# Reading a minibinder interface against a bacterial DUF3253 protein

The target is a bacterial protein containing a DUF3253 domain, and the sequence used here may be only part of the full protein.

Target sequence: MDRSIANTPETFSNEQIAEEILRLVNLRGPKKSICPSEAARHLGGGDYRDIMQQVRDVAAELIQKGDLRATQKGETVDPDEARGPIRLALPEADGA

Its binding site is rich in positive charge. Helices supply R28, R41, R49 and R56, along with S37, E38, Y48 and M52. A strand carries R87, and loops add K32, S33, C35, K73, G74 and P85.

Starting design: SEEIERAYEEIEDSLAVLYESEEVRRMGIDPADFRRLDRLLDQFSAAVDSPRLAFRIFREILRLIERVFGDERRIVREFERLYREFRRLLRAQ

Here is the predicted structure of the unmutated complex.
């Protein structure tokens, strides 16, 4: 029995995380959003807490590039200024 | 409806905050309870298009929160409020 496998956290590249975030927001469509932990759960299952900071960092990079937007209560927010949990969504098609 | 969607999102976001919090991480909660909560959260997220199913799953989540976090009155009260609001919105349909 290999005890080390049961307690080793899984690691994921930034590219893997970005692909999953983008897959999920595209699956959900332009009028809805995801919780960032959903991407983490789909990648890591029951141990996703350890990758949550990486997930947030990757999401922030995608937002800076214009590939993603942060929302709160249905409104676009600046993730650097927002307080409380943010959700992730596809960029708006036109300026609001 | 939009109100139901926002209530669902608030529940999902609040559960993620709870699950990820440093406070909860430090409490030494039974790993089996965390695995149960994790599975229920995944089921809740999967029920995004089925509000009545999401409500049933959240009811189970609330029972687990009351059992595990019963001494944390602030946590329990927050999730009880979310439960009552979601129920109210579903009944108004």
């Amino acid at each position: 029995m290999d005890r080390s496998i049961a307690n080793t956290p899984e690691t994921f590249s930034n590219e893997q995380i970005a692909e999953e975030i983008l897959r999920l927001v595209n699956l959900r469509g332009p009028k809805k959003s995801i919780c960032p932990s959903e991407a983490a759960r789909h990648l890591g299952g029951g141990d996703y807490r350890d990758i949550m900071q990486q997930v947030r960092d990757v999401a922030a990079e995608l937002i800076q590039k214009g590939d993603l937007r942060a929302t709160q209560k249905g409104e676009t927010v600046d993730p650097d200024e927002a307080r409380g949990p943010i959700r992730l969504a596809l960029p708006e098609a036109d300026g609001a | 409806s939009e109100e139901i969607e926002r209530a669902y999102e608030e529940i999902e976001d609040s559960l993620a905050v709870l699950y990820e919090s440093e406070e909860v991480r430090r409490m030494g909660i039974d790993p089996a309870d965390f695995r149960r909560l994790d599975r229920l959260l995944d089921q809740f997220s999967a029920a995004v298009d089925s509000p009545r199913l999401a409500f049933r799953i959240f009811r189970e989540i609330l029972r687990l929160i009351e059992r595990v976090f019963g001494d944390e009155r602030r946590i329990v009260r927050e999730f009880e409020r979310l439960y009552r609001e979601f129920r109210r919105l579903l009944r108004a349909q």

This 93-residue minibinder meets the site mainly through its first and third helices. Each mutant below is made from the working design, meaning the best so far, and is compared with it. All structures are computed, and every effect on binding is a judgment drawn from a model's assessment of the interface, with nothing measured.

## 1. E to N at position 12

Binder E12, on the first helix, rests against target C35 and forms a salt bridge with R87, though it also lies near the target's negative E38. What happens when a shorter, neutral amide takes its place?

Prediction: Affinity decreases sharply, and the model cannot place the mutant with confidence. The attraction to R87 probably outweighs any repulsion from E38. The binder keeps E12.

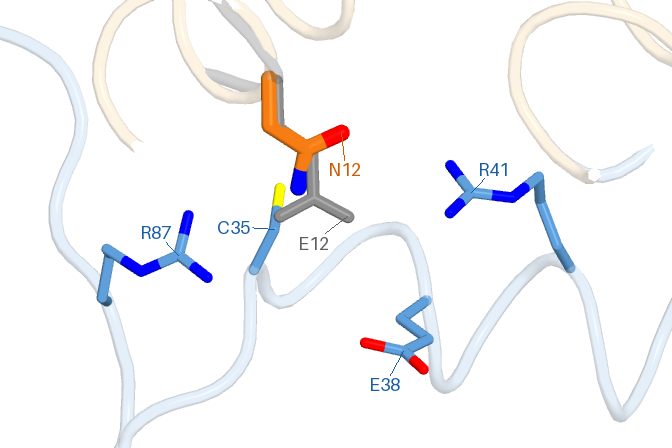
E to N at position 12, overlaid on the working design's pose, with the old side chain gray, the new one orange and target C35, E38, R41 and R87 blue. Dashes in these pictures mark polar contacts in a single prediction; only those that persist from model to model count as bonds in the text.

## 2. D to W at position 13 and R to G at position 25

Binder D13 lies against target P85 and R87, pairing with the arginine's charge. On the binder's second helix, R25 bridges to target D50 while sitting near R49. How does the design respond to replacing both?

Prediction: This mutant is expected to be a far weaker binder and is set aside. No reliable bound arrangement emerges. Removing the charge pairs is a plausible cause, but the two effects cannot be separated.

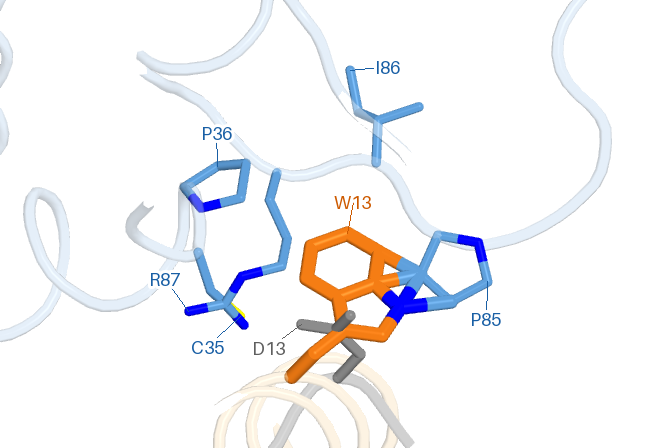
D to W at position 13, with target C35, P85 and R87.

## 3. F to Y at position 34

The ring of binder F34, on the third helix, leans on target R49. What does adding a hydroxyl do?

Prediction: Affinity is essentially unchanged, so F34 stays. Tyrosine keeps the packing and adds a hydrogen bond to R49, which may only repay the cost of giving up bonds to water.

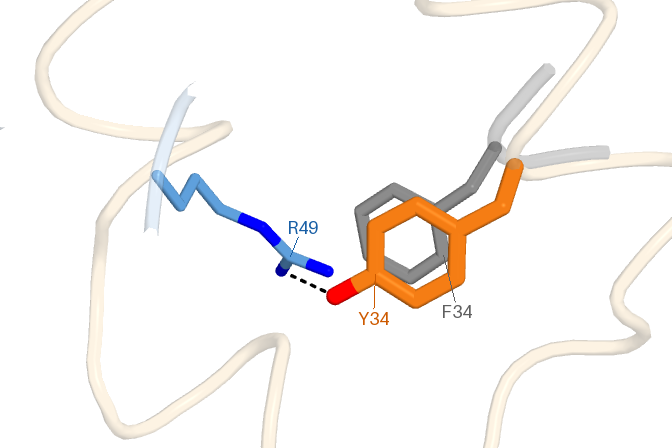
F to Y at position 34, beside target R49.

## 4. E to D at position 20

From the first helix, binder E20 touches target M52 and forms a salt bridge with R56. How does the same charge fare on a shorter side chain?

Prediction: Affinity decreases, and E20 is retained. Aspartate still pairs with R56 but no longer reaches M52, while binder V48 gains a contact with target R28. Glutamate's extra carbon seems to let it pack and pair at once.

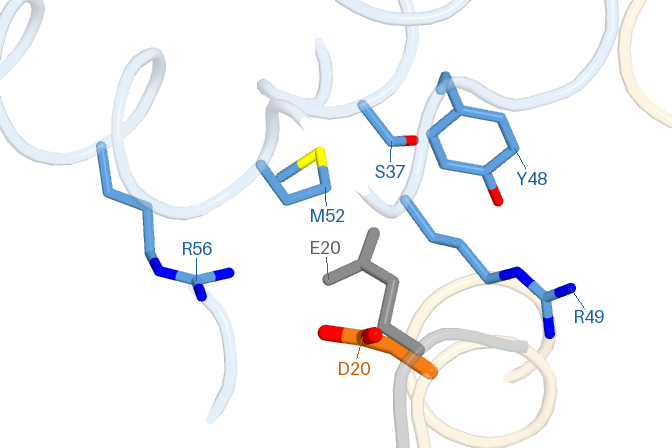
E to D at position 20, with target Y48, M52 and R56.

## 5. V to Q at position 17 and F to W at position 34

Binder V17, on the first helix, sits against target P85, and binder F34 against target R49. What follows when both side chains grow?

Prediction: A weaker binder is expected, and neither replacement is kept. Q17 still meets P85, while W34 only grazes R49. A polar amide may suit the proline ring less well, or tryptophan may fit awkwardly; this pair cannot tell us which.

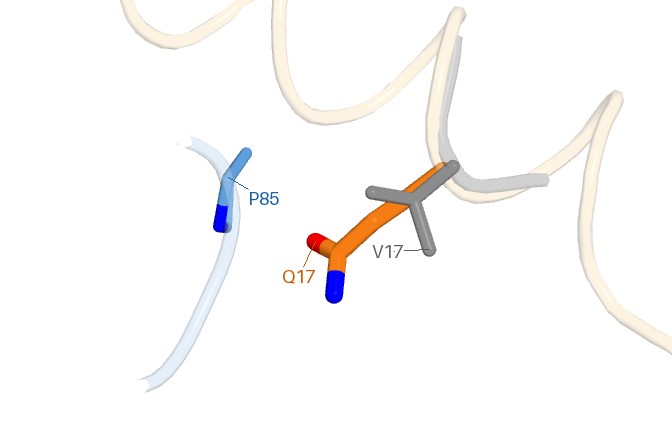
V to Q at position 17, beside target P85.

## 6. R to A at position 25

Binder R25 has mixed surroundings, attracted by target D50 but close to the positive target R49. What if it is trimmed to a methyl group?

Prediction: Affinity decreases, so R25 remains. Alanine makes no lasting contact with the target, although binder E9 gains a backbone hydrogen bond to target R87. Arginine appears useful on balance, perhaps through its pairing with D50 in this design.

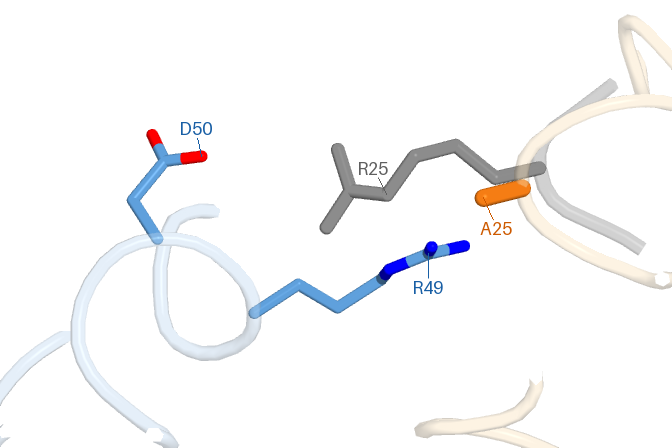
R to A at position 25, with target R49 and D50.

## 7. D to W at position 13 and F to W at position 34

Binder D13 engages target P85 and R87, while binder F34 lies along target R49. How do tryptophans fare in both places?

Prediction: The mutant is expected to be a much weaker binder and is dropped. Its position on the target is uncertain. Suspicion falls on W13, shared with mutant 2, though neither mutant tests it alone.

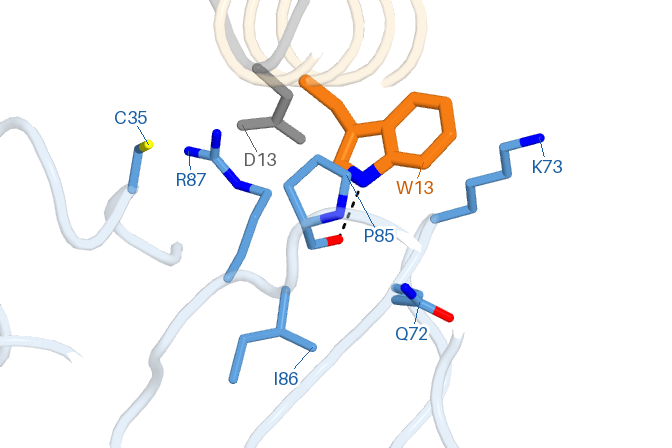
D to W at position 13, with target C35, K73, P85 and R87.

## 8. D to E at position 13

Binder D13 holds its carboxylate against target R87, next to P85. What is the effect of lengthening it by one carbon?

Prediction: Affinity decreases steeply, and D13 stays. The model finds no convincing complex. Since the charge is the same, this spot probably depends on aspartate's particular reach and shape.

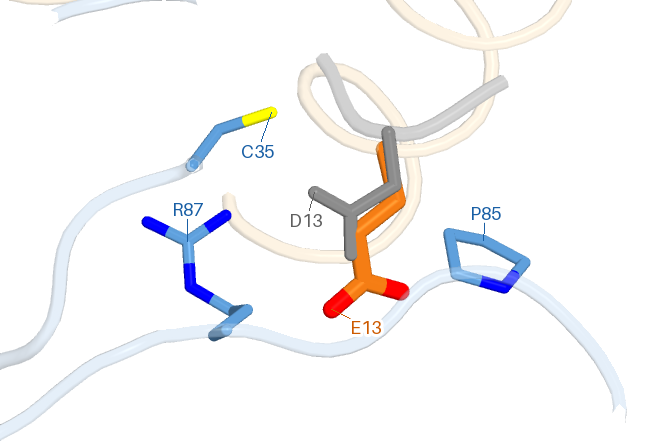
D to E at position 13, with target C35, P85 and R87.

## 9. E to I at position 20

Binder E20 contacts both the nonpolar M52 and the charged R56 of the target. How does a branched hydrocarbon do there?

Prediction: A far weaker binder is expected, with no dependable placement on the target, so E20 is kept. Aspartate's milder loss suggests that the negative charge matters most here, although isoleucine's shape may also contribute.

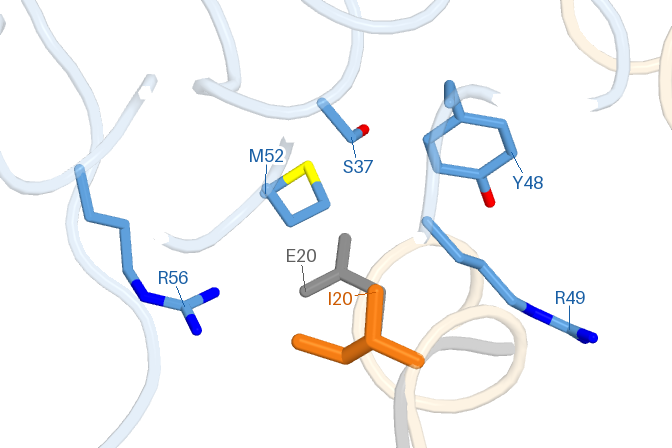
E to I at position 20, with target Y48, M52 and R56.

## 10. F to L at position 34 and S to N at position 50

Binder F34 rests on target R49, whereas binder S50 lies in a loop without any persistent target contact. What comes of exchanging them for leucine and asparagine?

Prediction: Affinity increases, and both replacements enter the working design. L34 just brushes R49, and N50 remains unengaged, but binder E20 now packs against target Y48 and hydrogen bonds to it. The binder may be settling differently on the site. Neither replacement can claim the gain alone.

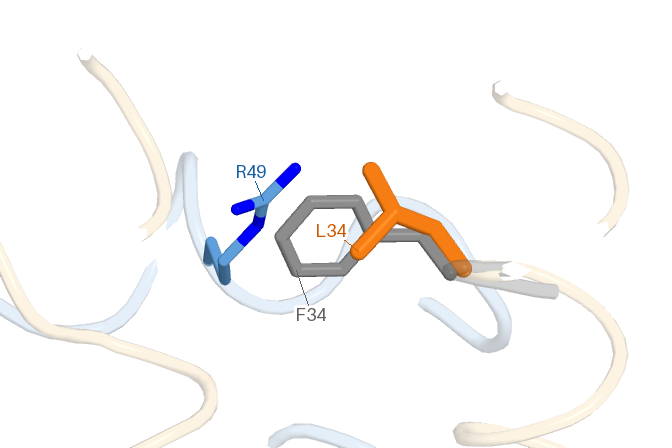
F to L at position 34, beside target R49.

## 11. E to P at position 9 and R to S at position 25

In the updated working design, E9 on the binder's first helix lies against target R87, and binder R25 sits near target R49. What do proline and serine do in their places?

Prediction: This mutant is expected to be a much weaker binder and is discarded. The model cannot settle on a bound structure. Proline lacks a backbone amide hydrogen and may distort the helix, but mutant 6 suggests that losing R25 could also cost something.

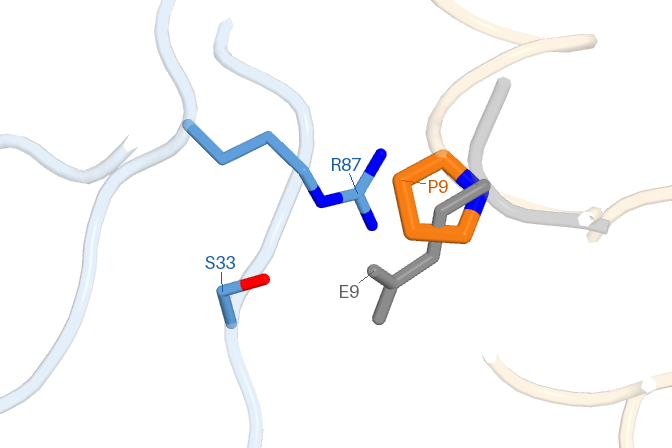
E to P at position 9, overlaid on the working design's pose, with target S33 and R87.

## 12. E to D at position 12

Binder E12 now touches target C35 and E38 while bridging to R87. How does a shorter acid compare?

Prediction: Affinity decreases, leaving E12 in place. Aspartate preserves the salt bridge but gives up the packing, and binder E20 loses its contacts with target S37 and Y48. Together with the larger loss for asparagine, this suggests that both charge and length count.

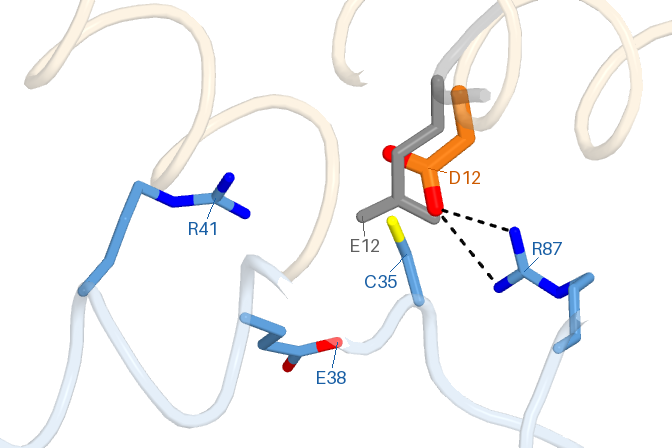
E to D at position 12, with target C35, E38, R41 and R87.

## 13. D to R at position 71

Binder D71 sits in a loop and has no regular partner on the target. What happens when its charge is reversed?

Prediction: The mutant is expected to be a stronger binder and becomes the working design. R71 has no regular partner either. Elsewhere, binder D38 gains a salt bridge with target R41, binder E20 packs against target R49, and binder S45 loses its hydrogen bond to R41. The effect is presumably indirect, as contacts at position 71 do not explain it.

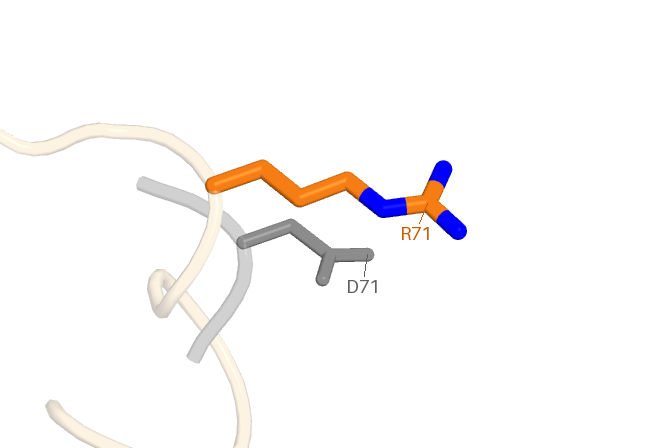
D to R at position 71, with no target residue near enough to be drawn.

## 14. L to K at position 41

On the third helix, binder L41 lies against target R41. What does a lysine do in this spot?

Prediction: Affinity decreases greatly, and leucine stays. No trustworthy complex is found. The replacement would put a positive charge beside the target's arginine, so repulsion and poorer nonpolar packing are both plausible causes.

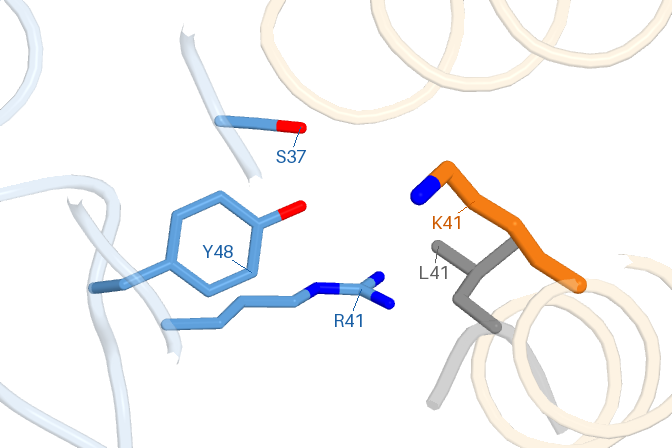
L to K at position 41, with target S37, R41 and Y48.

## 15. E to W at position 9 and D to Q at position 13

Binder E9 and D13 both press on target R87, with D13 also pairing with its charge and touching target P85. What if both acids become neutral?

Prediction: A much weaker binder is expected, and the pair is not adopted. How the mutant would sit on the target is unclear. Less negative charge and more bulk around R87 probably hurt, though each replacement's share is unknown.

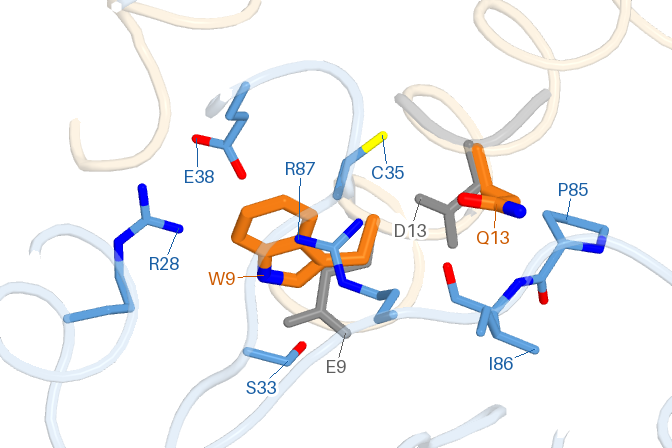
E to W at position 9 and D to Q at position 13, overlaid on the working design's pose, with target S33, C35, P85 and R87.

## 16. R to A at position 6 and D to E at position 13

Binder R6, early in the first helix, leans on target K73, while binder D13 meets target P85 and R87. What results from shortening one and lengthening the other?

Prediction: Affinity decreases sharply, so R6 and D13 remain. Alanine lets go of K73, and E13 touches P85 and R87 without forming the salt bridge. Binder E20 loses target S37 and Y48, although binder S45 regains its hydrogen bond to target R41. Given mutant 8, a misplaced carboxylate at position 13 could account for the drop.

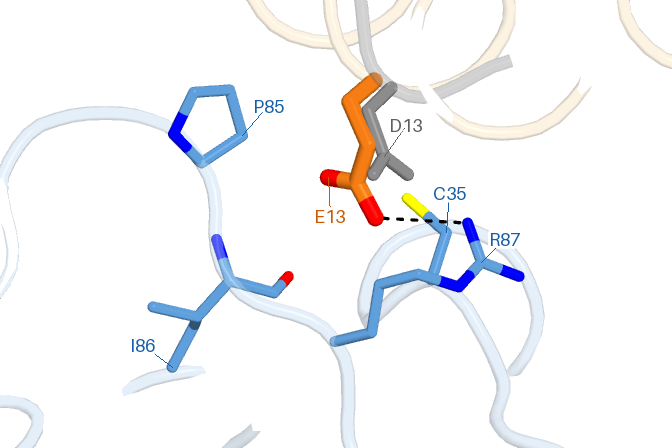
D to E at position 13, with target C35, P85, I86 and R87.

## 17. L to E at position 41

Binder L41 offers target R41 a purely nonpolar surface. How does a negative side chain compare?

Prediction: The mutant is expected to be a far weaker binder, and L41 is retained. Glutamate packs against the arginine and forms a salt bridge with it, but hydrogen bonds vanish from binder Y19 to target R49 and from binder E20 to target S37 and Y48. With both charges faring poorly, this position seems to prefer a nonpolar side chain, perhaps because stripping water from a charge is costly.

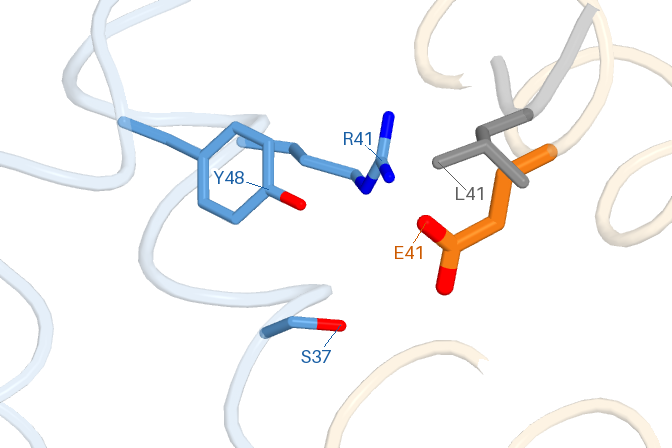
L to E at position 41, with target S37, R41 and Y48.

## 18. Y to L at position 19

Binder Y19, on the first helix, packs against target Y48 and R49 and makes a backbone hydrogen bond to R49. What happens when leucine replaces the aromatic side chain?

Prediction: Affinity increases, and L19 joins the working design. It keeps the backbone bond but not the packing, and binder E20 loses target S37 and Y48. Meanwhile, binder D38 gains packing and a hydrogen bond with Y48, plus a salt bridge with R49. The smaller side chain may leave these target residues room to meet the third helix.

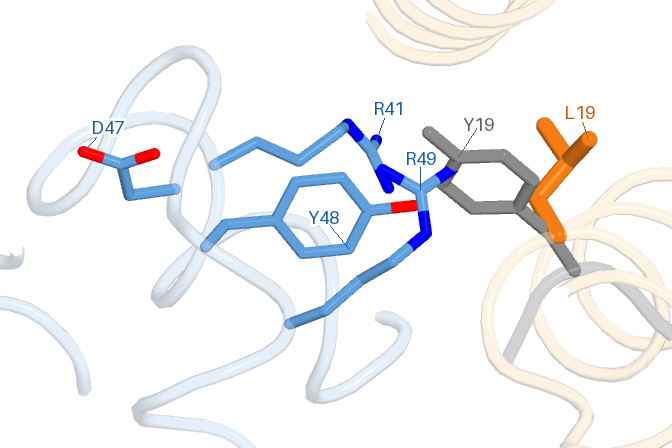
Y to L at position 19, with target R41, D47, Y48 and R49.

## What this target wants from a binder

The best design overall carries Y to L at position 19, F to L at position 34, S to N at position 50 and D to R at position 71. It is expected to be a far stronger binder than the starting design, and its interface is modelled with confidence.

Final design: SEEIERAYEEIEDSLAVLLESEEVRRMGIDPADLRRLDRLLDQFSAAVDNPRLAFRIFREILRLIERVFGRERRIVREFERLYREFRRLLRAQ

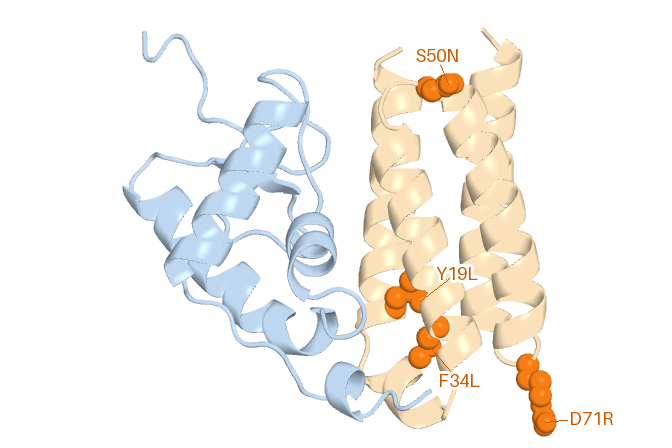
The whole final complex, with the target pale blue, the binder pale orange and the side chains that differ from the start as orange spheres.

The predictions favor acids of well-matched length facing the target's arginines. On the binder's first helix, E9, E12 and D13 gather around target R87, while binder E20 reaches target M52 and R56. Glutamate is preferred at positions 12 and 20, and aspartate at 13. Binder R6 and V17 add contacts with target K73 and P85, though neither is tested alone.

On the third helix, the modelled interface keeps nonpolar L41 against target R41 and leaves the charge pairing to binder D42, while binder D38 engages target Y48 and R49. Leucine is favored at position 19, as are L34 and N50 together. R25 is preferred to alanine, and R71 to aspartate, although neither has a lasting target contact in the final complex.

The predictions argue against neutralizing or resizing the acids at positions 12, 13 and 20, against either charge at position 41, and more tentatively against proline in the first helix. An added hydrogen bond or salt bridge does not by itself raise predicted affinity, so each replacement is best judged by its effect on the whole interface.